The target is thiol reductase thioredoxin.

Target sequence: MRRVTIKNFWSYDSDECNIQIPIIKDLEEIFKGRVVFENINAEENKEEVERYGIKEFPTIIVECNGREKERFIGLTQELFLKKAIERALSECQ

Starting binder sequence: QNLREGSLNVNDQKVIRRLKKAKQDKMSDKLARSFVNNAKLAKRFGVTVDEAYEVLSKEPSLQPVKKALGKKGFRALIELLIQ

Modelled complex:
Amino acid sequence: MRRVTIKNFWSYDSDECNIQIPIIKDLEEIFKGRVVFENINAEENKEEVERYGIKEFPTIIVECNGREKERFIGLTQELFLKKAIERALSECQ
Amino acid sequence: QNLREGSLNVNDQKVIRRLKKAKQDKMSDKLARSFVNNAKLAKRFGVTVDEAYEVLSKEPSLQPVKKALGKKGFRALIELLIQ
């Protein structure tokens, strides 16, 4: 079974995250039913932040079957995330 | 250690300086680096300068910089980063 997951690591203290979250919501609608989106608050999920080595917010991780494929540090526009997700969907075995 | 320091070349640094100067040093370093990173993603994914311009020029946080540079100046920075 193939599973593509987008993990958006965000923090209350990051202005860029306020811009990133609506972008993630648009992508959730575009890929509804094909991609799992997880919005992970850093203040509430310190163990996961540490496990992924997240040092800046937002950080967006594209996974295939739980394995990290790509990482985007800082505000990342919808067009590029859409292309990254499409690539992950085509390459995920 | 300096995050993503290996991904910023001399041209990237020049663009960051120009963006901060256009906004009179009010643009955050993170936002300037995000602009640079997104423009370089356009090259990576084969996105045209026109497509990248349309995406970046609509970013609300960049509107003051776009206004200060004008459409041609803003586009020229994107072209420099994508070349």
């Amino acid at each position: 079974m193939r599973r593509v997951t987008i993990k958006n690591f965000w923090s209350y203290d990051s202005d860029e995250c306020n811009i990133q979250i609506p972008i993630i919501k648009d992508l959730e609608e575009i890929f509804k039913g094909r991609v799992v989106f997880e919005n992970i608050n850093a203040e509430e999920n310190k163990e996961e932040v540490e496990r992924y080595g997240i040092k800046e917010f937002p950080t967006i991780i594209v996974e295939c079957n739980g394995r990290e494929k790509e990482r985007f540090i800082g505000l990342t526009q919808e067009l590029f995330l859409k292309k990254a997700i499409e690539r992950a969907l085509s390459e995920c075995q | 250690q300096n995050l993503r320091e290996g991904s910023l070349n001399v041209n990237d640094q020049k663009v960051i300086r120009r963006l901060k100067k256009a906004k009179q040093d009010k643009m955050s370093d993170k936002l300037a680096r995000s602009f640079v990173n997104n423009a370089k993603l356009a090259k990576r994914f084969g996105v045209t300068v026109d497509e990248a311009y349309e995406v970046l020029s609509k970013e609300p946080s960049l509107q003051p910089v776009k206004k200060a540079l004008g459409k041609k100046g803003f586009r020229a920075l994107i072209e420099l980063l994508i070349q």

All structures and binding effects described here are computed predictions, not laboratory measurements.

True or false: the Arg4→Thr, Val47→Met variant and the starting binder, which serves as the template, are predicted to bind about equally? False; the variant is predicted to bind worse, and it has no reliable docked position. The binder's Arg4 makes no lasting target contact, whereas its loop residue Val47 nestles against the target's Leu79, Phe80 and Lys83. A longer methionine may fit poorly there, though the substitutions are not tested separately.

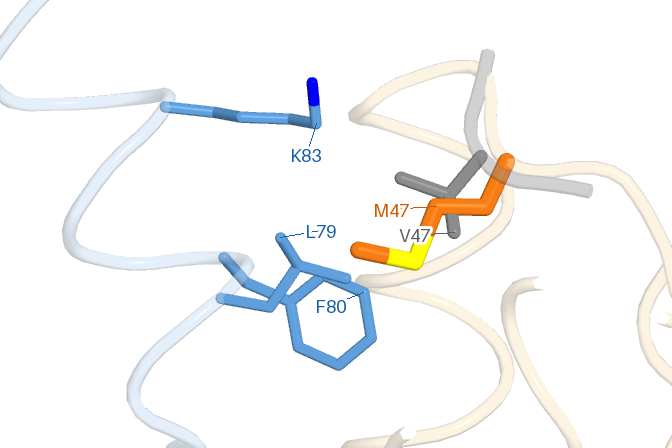
Val47→Met near target Leu79, Phe80 and Lys83, with the variant laid onto the earlier pose, the old side chain gray, the new one orange and target residues blue. Only one of the repeated predictions is pictured each time, with dashes for its possible hydrogen bonds; the text counts only contacts that most of the models share.

Is Leu3→Phe with Lys30→Glu bad news for predicted binding? No, it is neutral news, and the template stays. In a binder loop, Phe3 only grazes the target's Arg71 and Ile73. In helix 2, Glu30 rests against the target's Glu16 as Lys30 did, so this contact seems to tolerate a charge reversal.

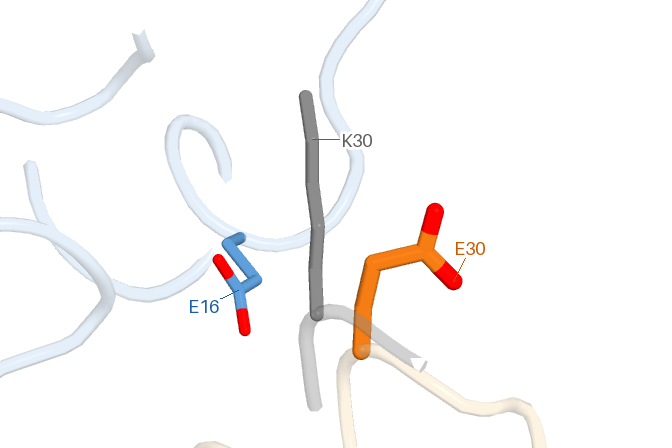
Lys30→Glu beside target Glu16.

Do Arg44→Asn and Glu51→Tyr make this a weaker binder in the model? Yes, weaker, with no dependable placement on the target. Arg44, in binder helix 2, forms a salt bridge with the target's Glu70, which a short, neutral asparagine cannot reproduce. Glu51, in helix 3, only brushes the target's Leu79. Losing the bridge is a plausible cause, but the bulky tyrosine could also contribute.

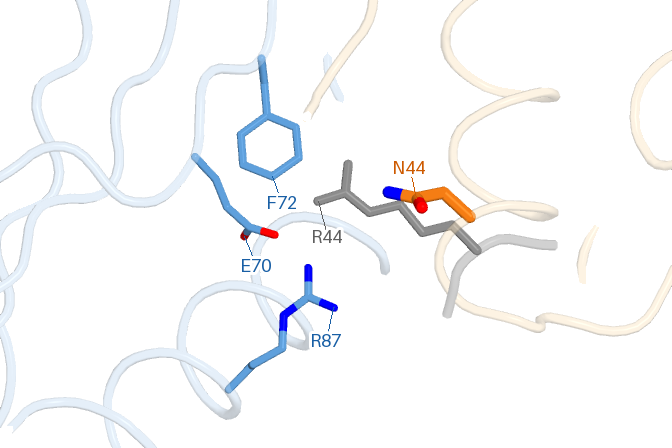
Arg44→Asn with target Glu70, Phe72 and Arg87.

If you tried Phe45→Ala, what outcome would you anticipate? A predicted decline, with no convincing complex. From binder helix 2, Phe45 lies against Lys83, Ala84 and Arg87 on a target helix. Its ring can cover the alanine and the hydrocarbon stems of the two charged residues, and a methyl group probably leaves too much of that surface bare.

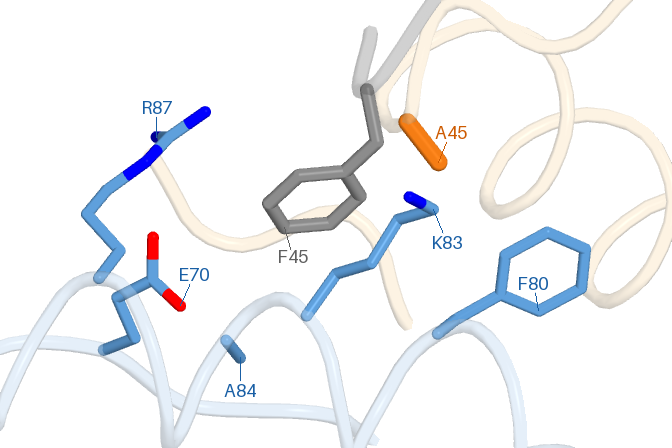
Phe45→Ala near target Glu70, Phe80, Lys83, Ala84 and Arg87, with the variant laid onto the earlier pose.

True or false: the Val10→Pro, Lys71→Glu variant matches the template in predicted binding? True, they come out about equal, so neither substitution is kept. These positions, in binder helices 1 and 5, have no stable target contact before or after, which probably explains why such drastic changes pass unnoticed.

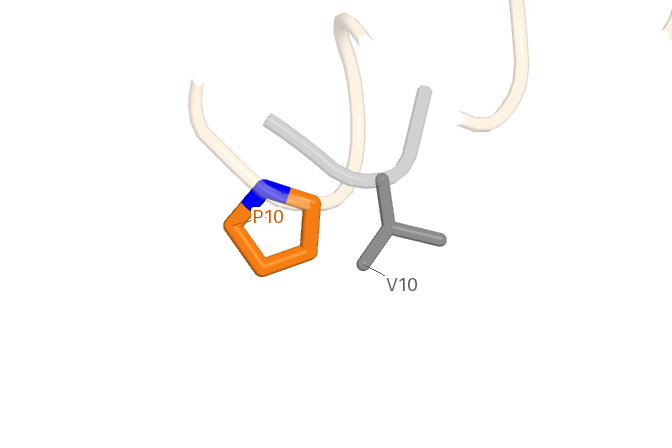
Val10→Pro, with no target residue close enough to draw.

Does Arg4→Asn with Leu41→Met spell trouble for binding? Yes, predicted binding suffers, and the binder's placement becomes uncertain. Arg4 has no regular partner, but Leu41 in helix 2 sits against the target's Phe72 and Phe80. Branched leucine may fill this aromatic patch better than flexible methionine, although the pairing leaves the cause open.

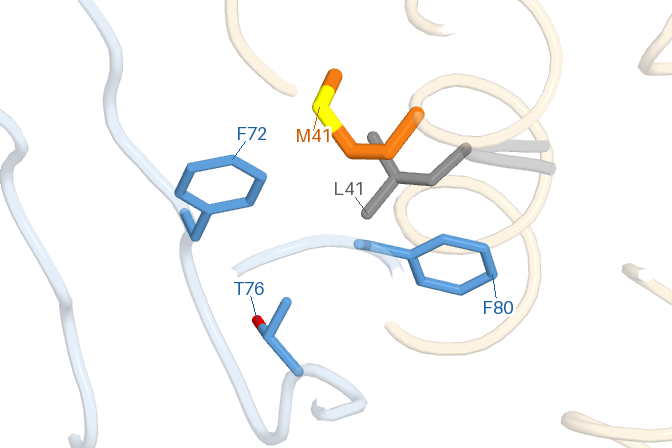
Leu41→Met with target Phe72, Thr76 and Phe80.

Is Arg44→Lys expected to weaken the binder? No, predicted binding is essentially unchanged, and the template keeps arginine. Lysine preserves both the salt bridge to the target's Glu70 and the proximity to its like-charged Arg87. Together with the asparagine variant, this suggests that a long, positive side chain is what matters here.

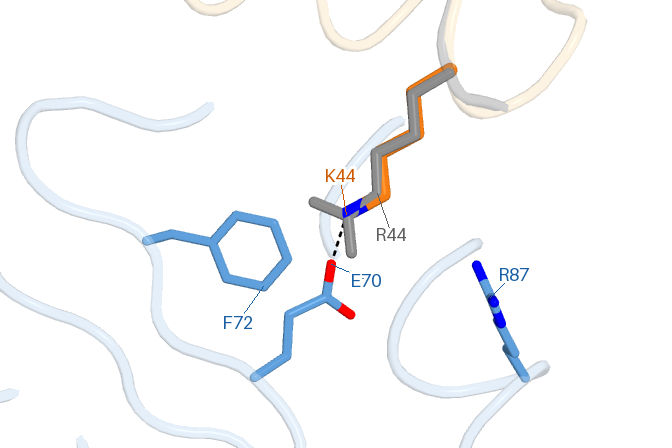
Arg44→Lys with target Glu70, Phe72 and Arg87.

What would you expect from Leu3→Asn? Essentially no change in predicted binding. Neither the hydrophobic residue nor the polar one holds a target contact from this binder loop.

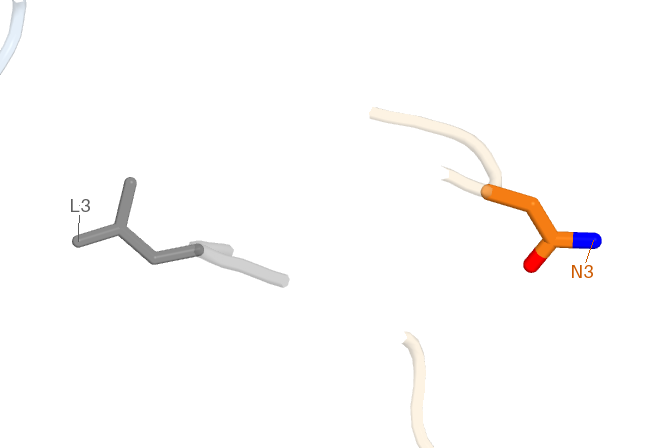
Leu3→Asn, with the old binder laid onto the new pose and no target residue close enough to draw.

True or false: the Ala42→Phe variant and the template bind about equally in the model? False; the variant fares worse and finds no trustworthy binding position. Ala42, in binder helix 2, sits directly against the target's Phe80. The space that suits a methyl group is probably too tight for a second ring.

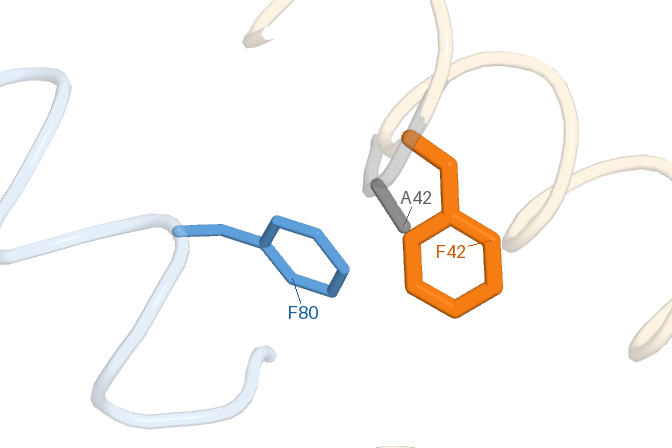
Ala42→Phe beside target Phe80.

Is combining Leu3→Ala with Ala42→Phe bad news? Yes, predicted binding falls, again without a credible complex. Leu3 has no contact to lose, and Ala42→Phe is harmful alone, so crowding against the target's Phe80 is the likely explanation.

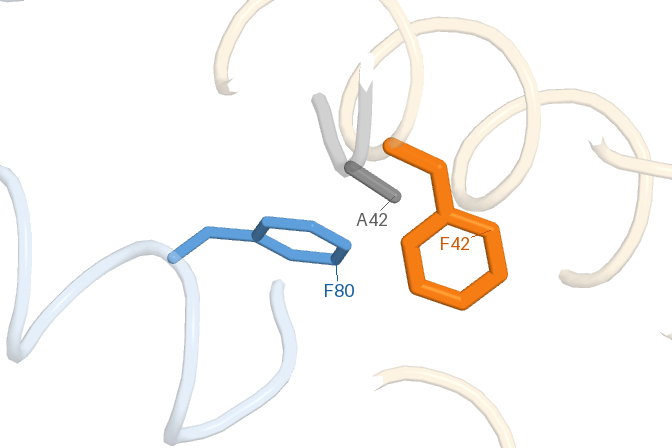
Ala42→Phe, from the double variant, beside target Phe80.

Do Ser34→Gly and Val55→Lys weaken predicted binding? Yes, and the docking becomes unreliable. Ser34, in binder helix 2, touches the target's Leu75 and hydrogen-bonds to its backbone, while Val55 in helix 3 meets the target's Gln77 and Leu79. Glycine removes the hydroxyl and may loosen the helix, and lysine brings charge to a partly hydrophobic contact. Either could be responsible.

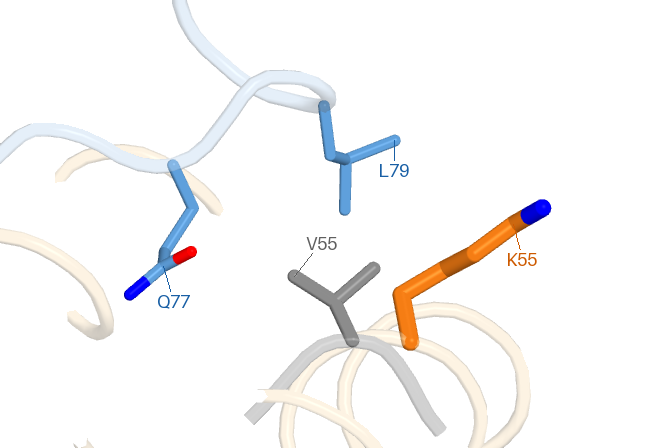
Val55→Lys with target Gln77 and Leu79.

If you tried Leu3→Val, what would you anticipate? About the same predicted binding. Like leucine, the smaller valine forms no lasting contact with the target, so the template stands.

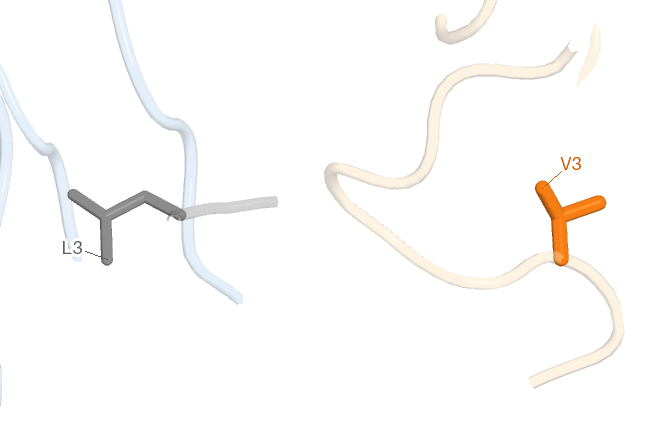
Leu3→Val, with the old binder laid onto the new pose and no target residue close enough to draw.

True or false: the Arg4→Ser variant is predicted to bind about as well as the template? True. Serine merely skims the target's Arg71, and arginine had no steady partner. This tolerance hints that the methionines were the greater problem in the earlier variants that changed binder position 4.

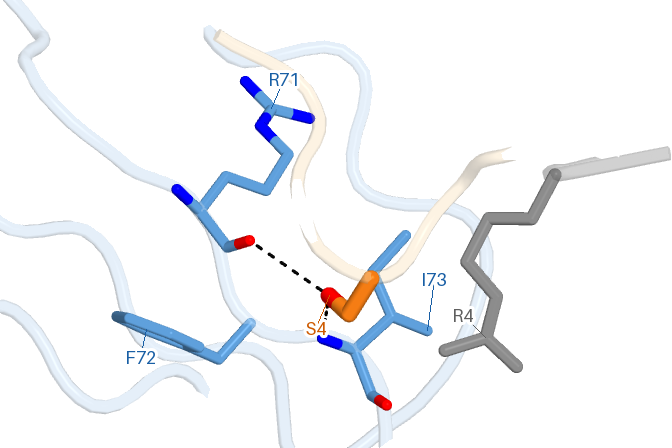
Arg4→Ser near target Arg71, Phe72 and Ile73, with the old binder laid onto the new pose.

Does Leu3→Arg bode ill for binding? No, the prediction is neutral, and the template is still the starting binder. Arginine finds no stable target partner either, so binder position 3 appears indifferent to size and charge.

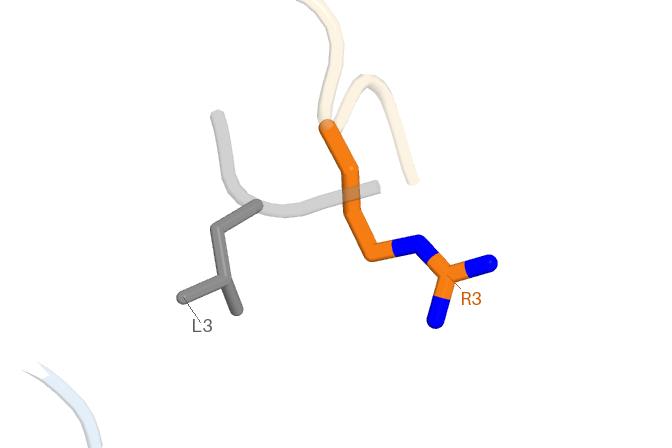
Leu3→Arg, with the old binder laid onto the new pose and no target residue close enough to draw.

Do Arg18→Glu and Asn38→His make a weaker binder? No, a stronger one by prediction, and this variant becomes the template. Position 18, in binder helix 1, makes no steady target contact with either residue. In helix 2, Asn38 hydrogen-bonds to the backbone of the target's Leu75 and Gln77; His38 keeps only the Gln77 bond and still lies against Gln77 and Phe80.

The binder also shifts. Its Arg44 gains a backbone hydrogen bond with target Arg87, and its Phe45 reaches target Glu70. Meanwhile, its Ser34 loses the bond to target Leu75, and its Ala42 leaves target Phe80. The histidine ring may encourage a better seating, but neither substitution can be credited alone.

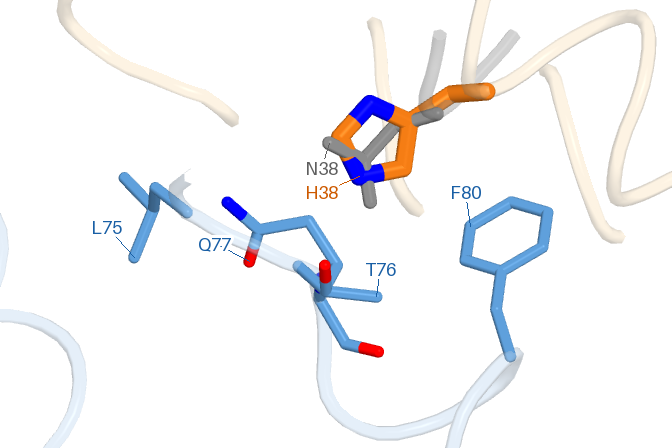
Asn38→His with target Leu75, Thr76, Gln77 and Phe80.

What outcome would you expect from Ser61→Arg? A predicted improvement, which is carried into the template. Ser61, in binder helix 4, has no lasting target contact, whereas arginine forms a salt bridge with the target's Glu16. Its length and positive charge probably let it engage a group beyond serine's reach.

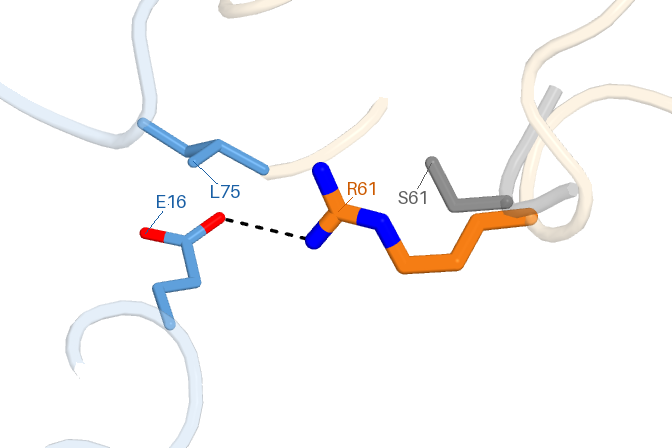
Ser61→Arg with target Glu16 and Leu75.

True or false: the Ser34→Tyr variant and the template are predicted to bind about equally? False; the variant is predicted to bind better and is kept. Since the shift, the binder's Ser34 has had only a glancing contact with the target's Leu75. Tyrosine leans on that leucine and hydrogen-bonds to the target's Gln77, so a ring with a polar tip seems well matched to this loop. Elsewhere, binder Asn2 gains contact with target Ile73, while binder Val55 loses target Leu79 and binder Glu59 loses its hydrogen bond to Gln77.

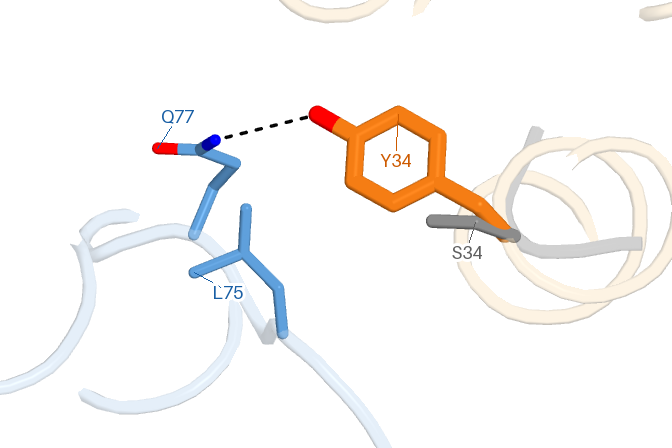
Ser34→Tyr with target Leu75 and Gln77.

The best design overall carries Arg18→Glu, Ser34→Tyr, Asn38→His and Ser61→Arg. It is predicted to bind far better than the starting binder, with a confidently modelled interface.

Final binder sequence: QNLREGSLNVNDQKVIRELKKAKQDKMSDKLARYFVNHAKLAKRFGVTVDEAYEVLSKEPRLQPVKKALGKKGFRALIELLIQ

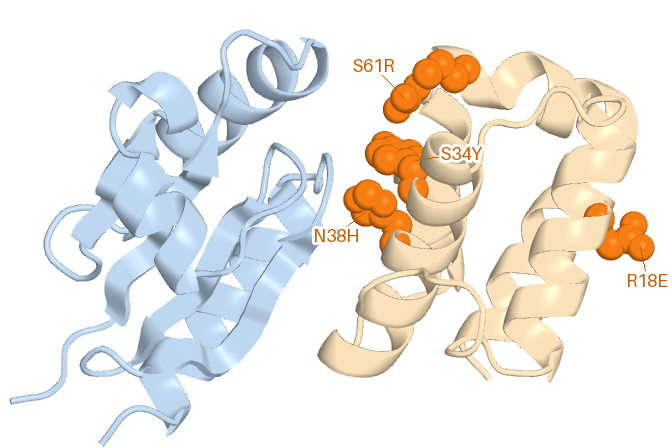
The final complex, with the target pale blue, the binder pale orange and the side chains that differ from the start as orange spheres.

Against this target, the predictions favor close hydrophobic packing around its Phe72, Leu79, Phe80 and Ala84. The binder supplies this through a large ring at Phe45 and branched side chains at Leu41, Val47 and Val55. Along the target's Leu75–Gln77 loop, the favored design uses rings that also hydrogen-bond, Tyr34 and His38.

The predictions also favor long, positive side chains facing the target's glutamates: arginine or lysine at binder position 44 for Glu70, and Arg61 for Glu16. In the final model, the binder's Lys30 also bridges to Glu16, and its Arg4 and Arg33 to target Glu56, though earlier swaps at 4 and 30 were tolerated. Varying binder positions 3, 10 and 71 brings no predicted gain.

The clearest things to avoid are shrinking Phe45 and, at least in the starting pose, putting a bulky ring at 42. Methionine at 41 or 47, asparagine at 44, tyrosine at 51, glycine at 34 and lysine at 55 also look unfavorable, with less certainty because each appears only alongside another substitution.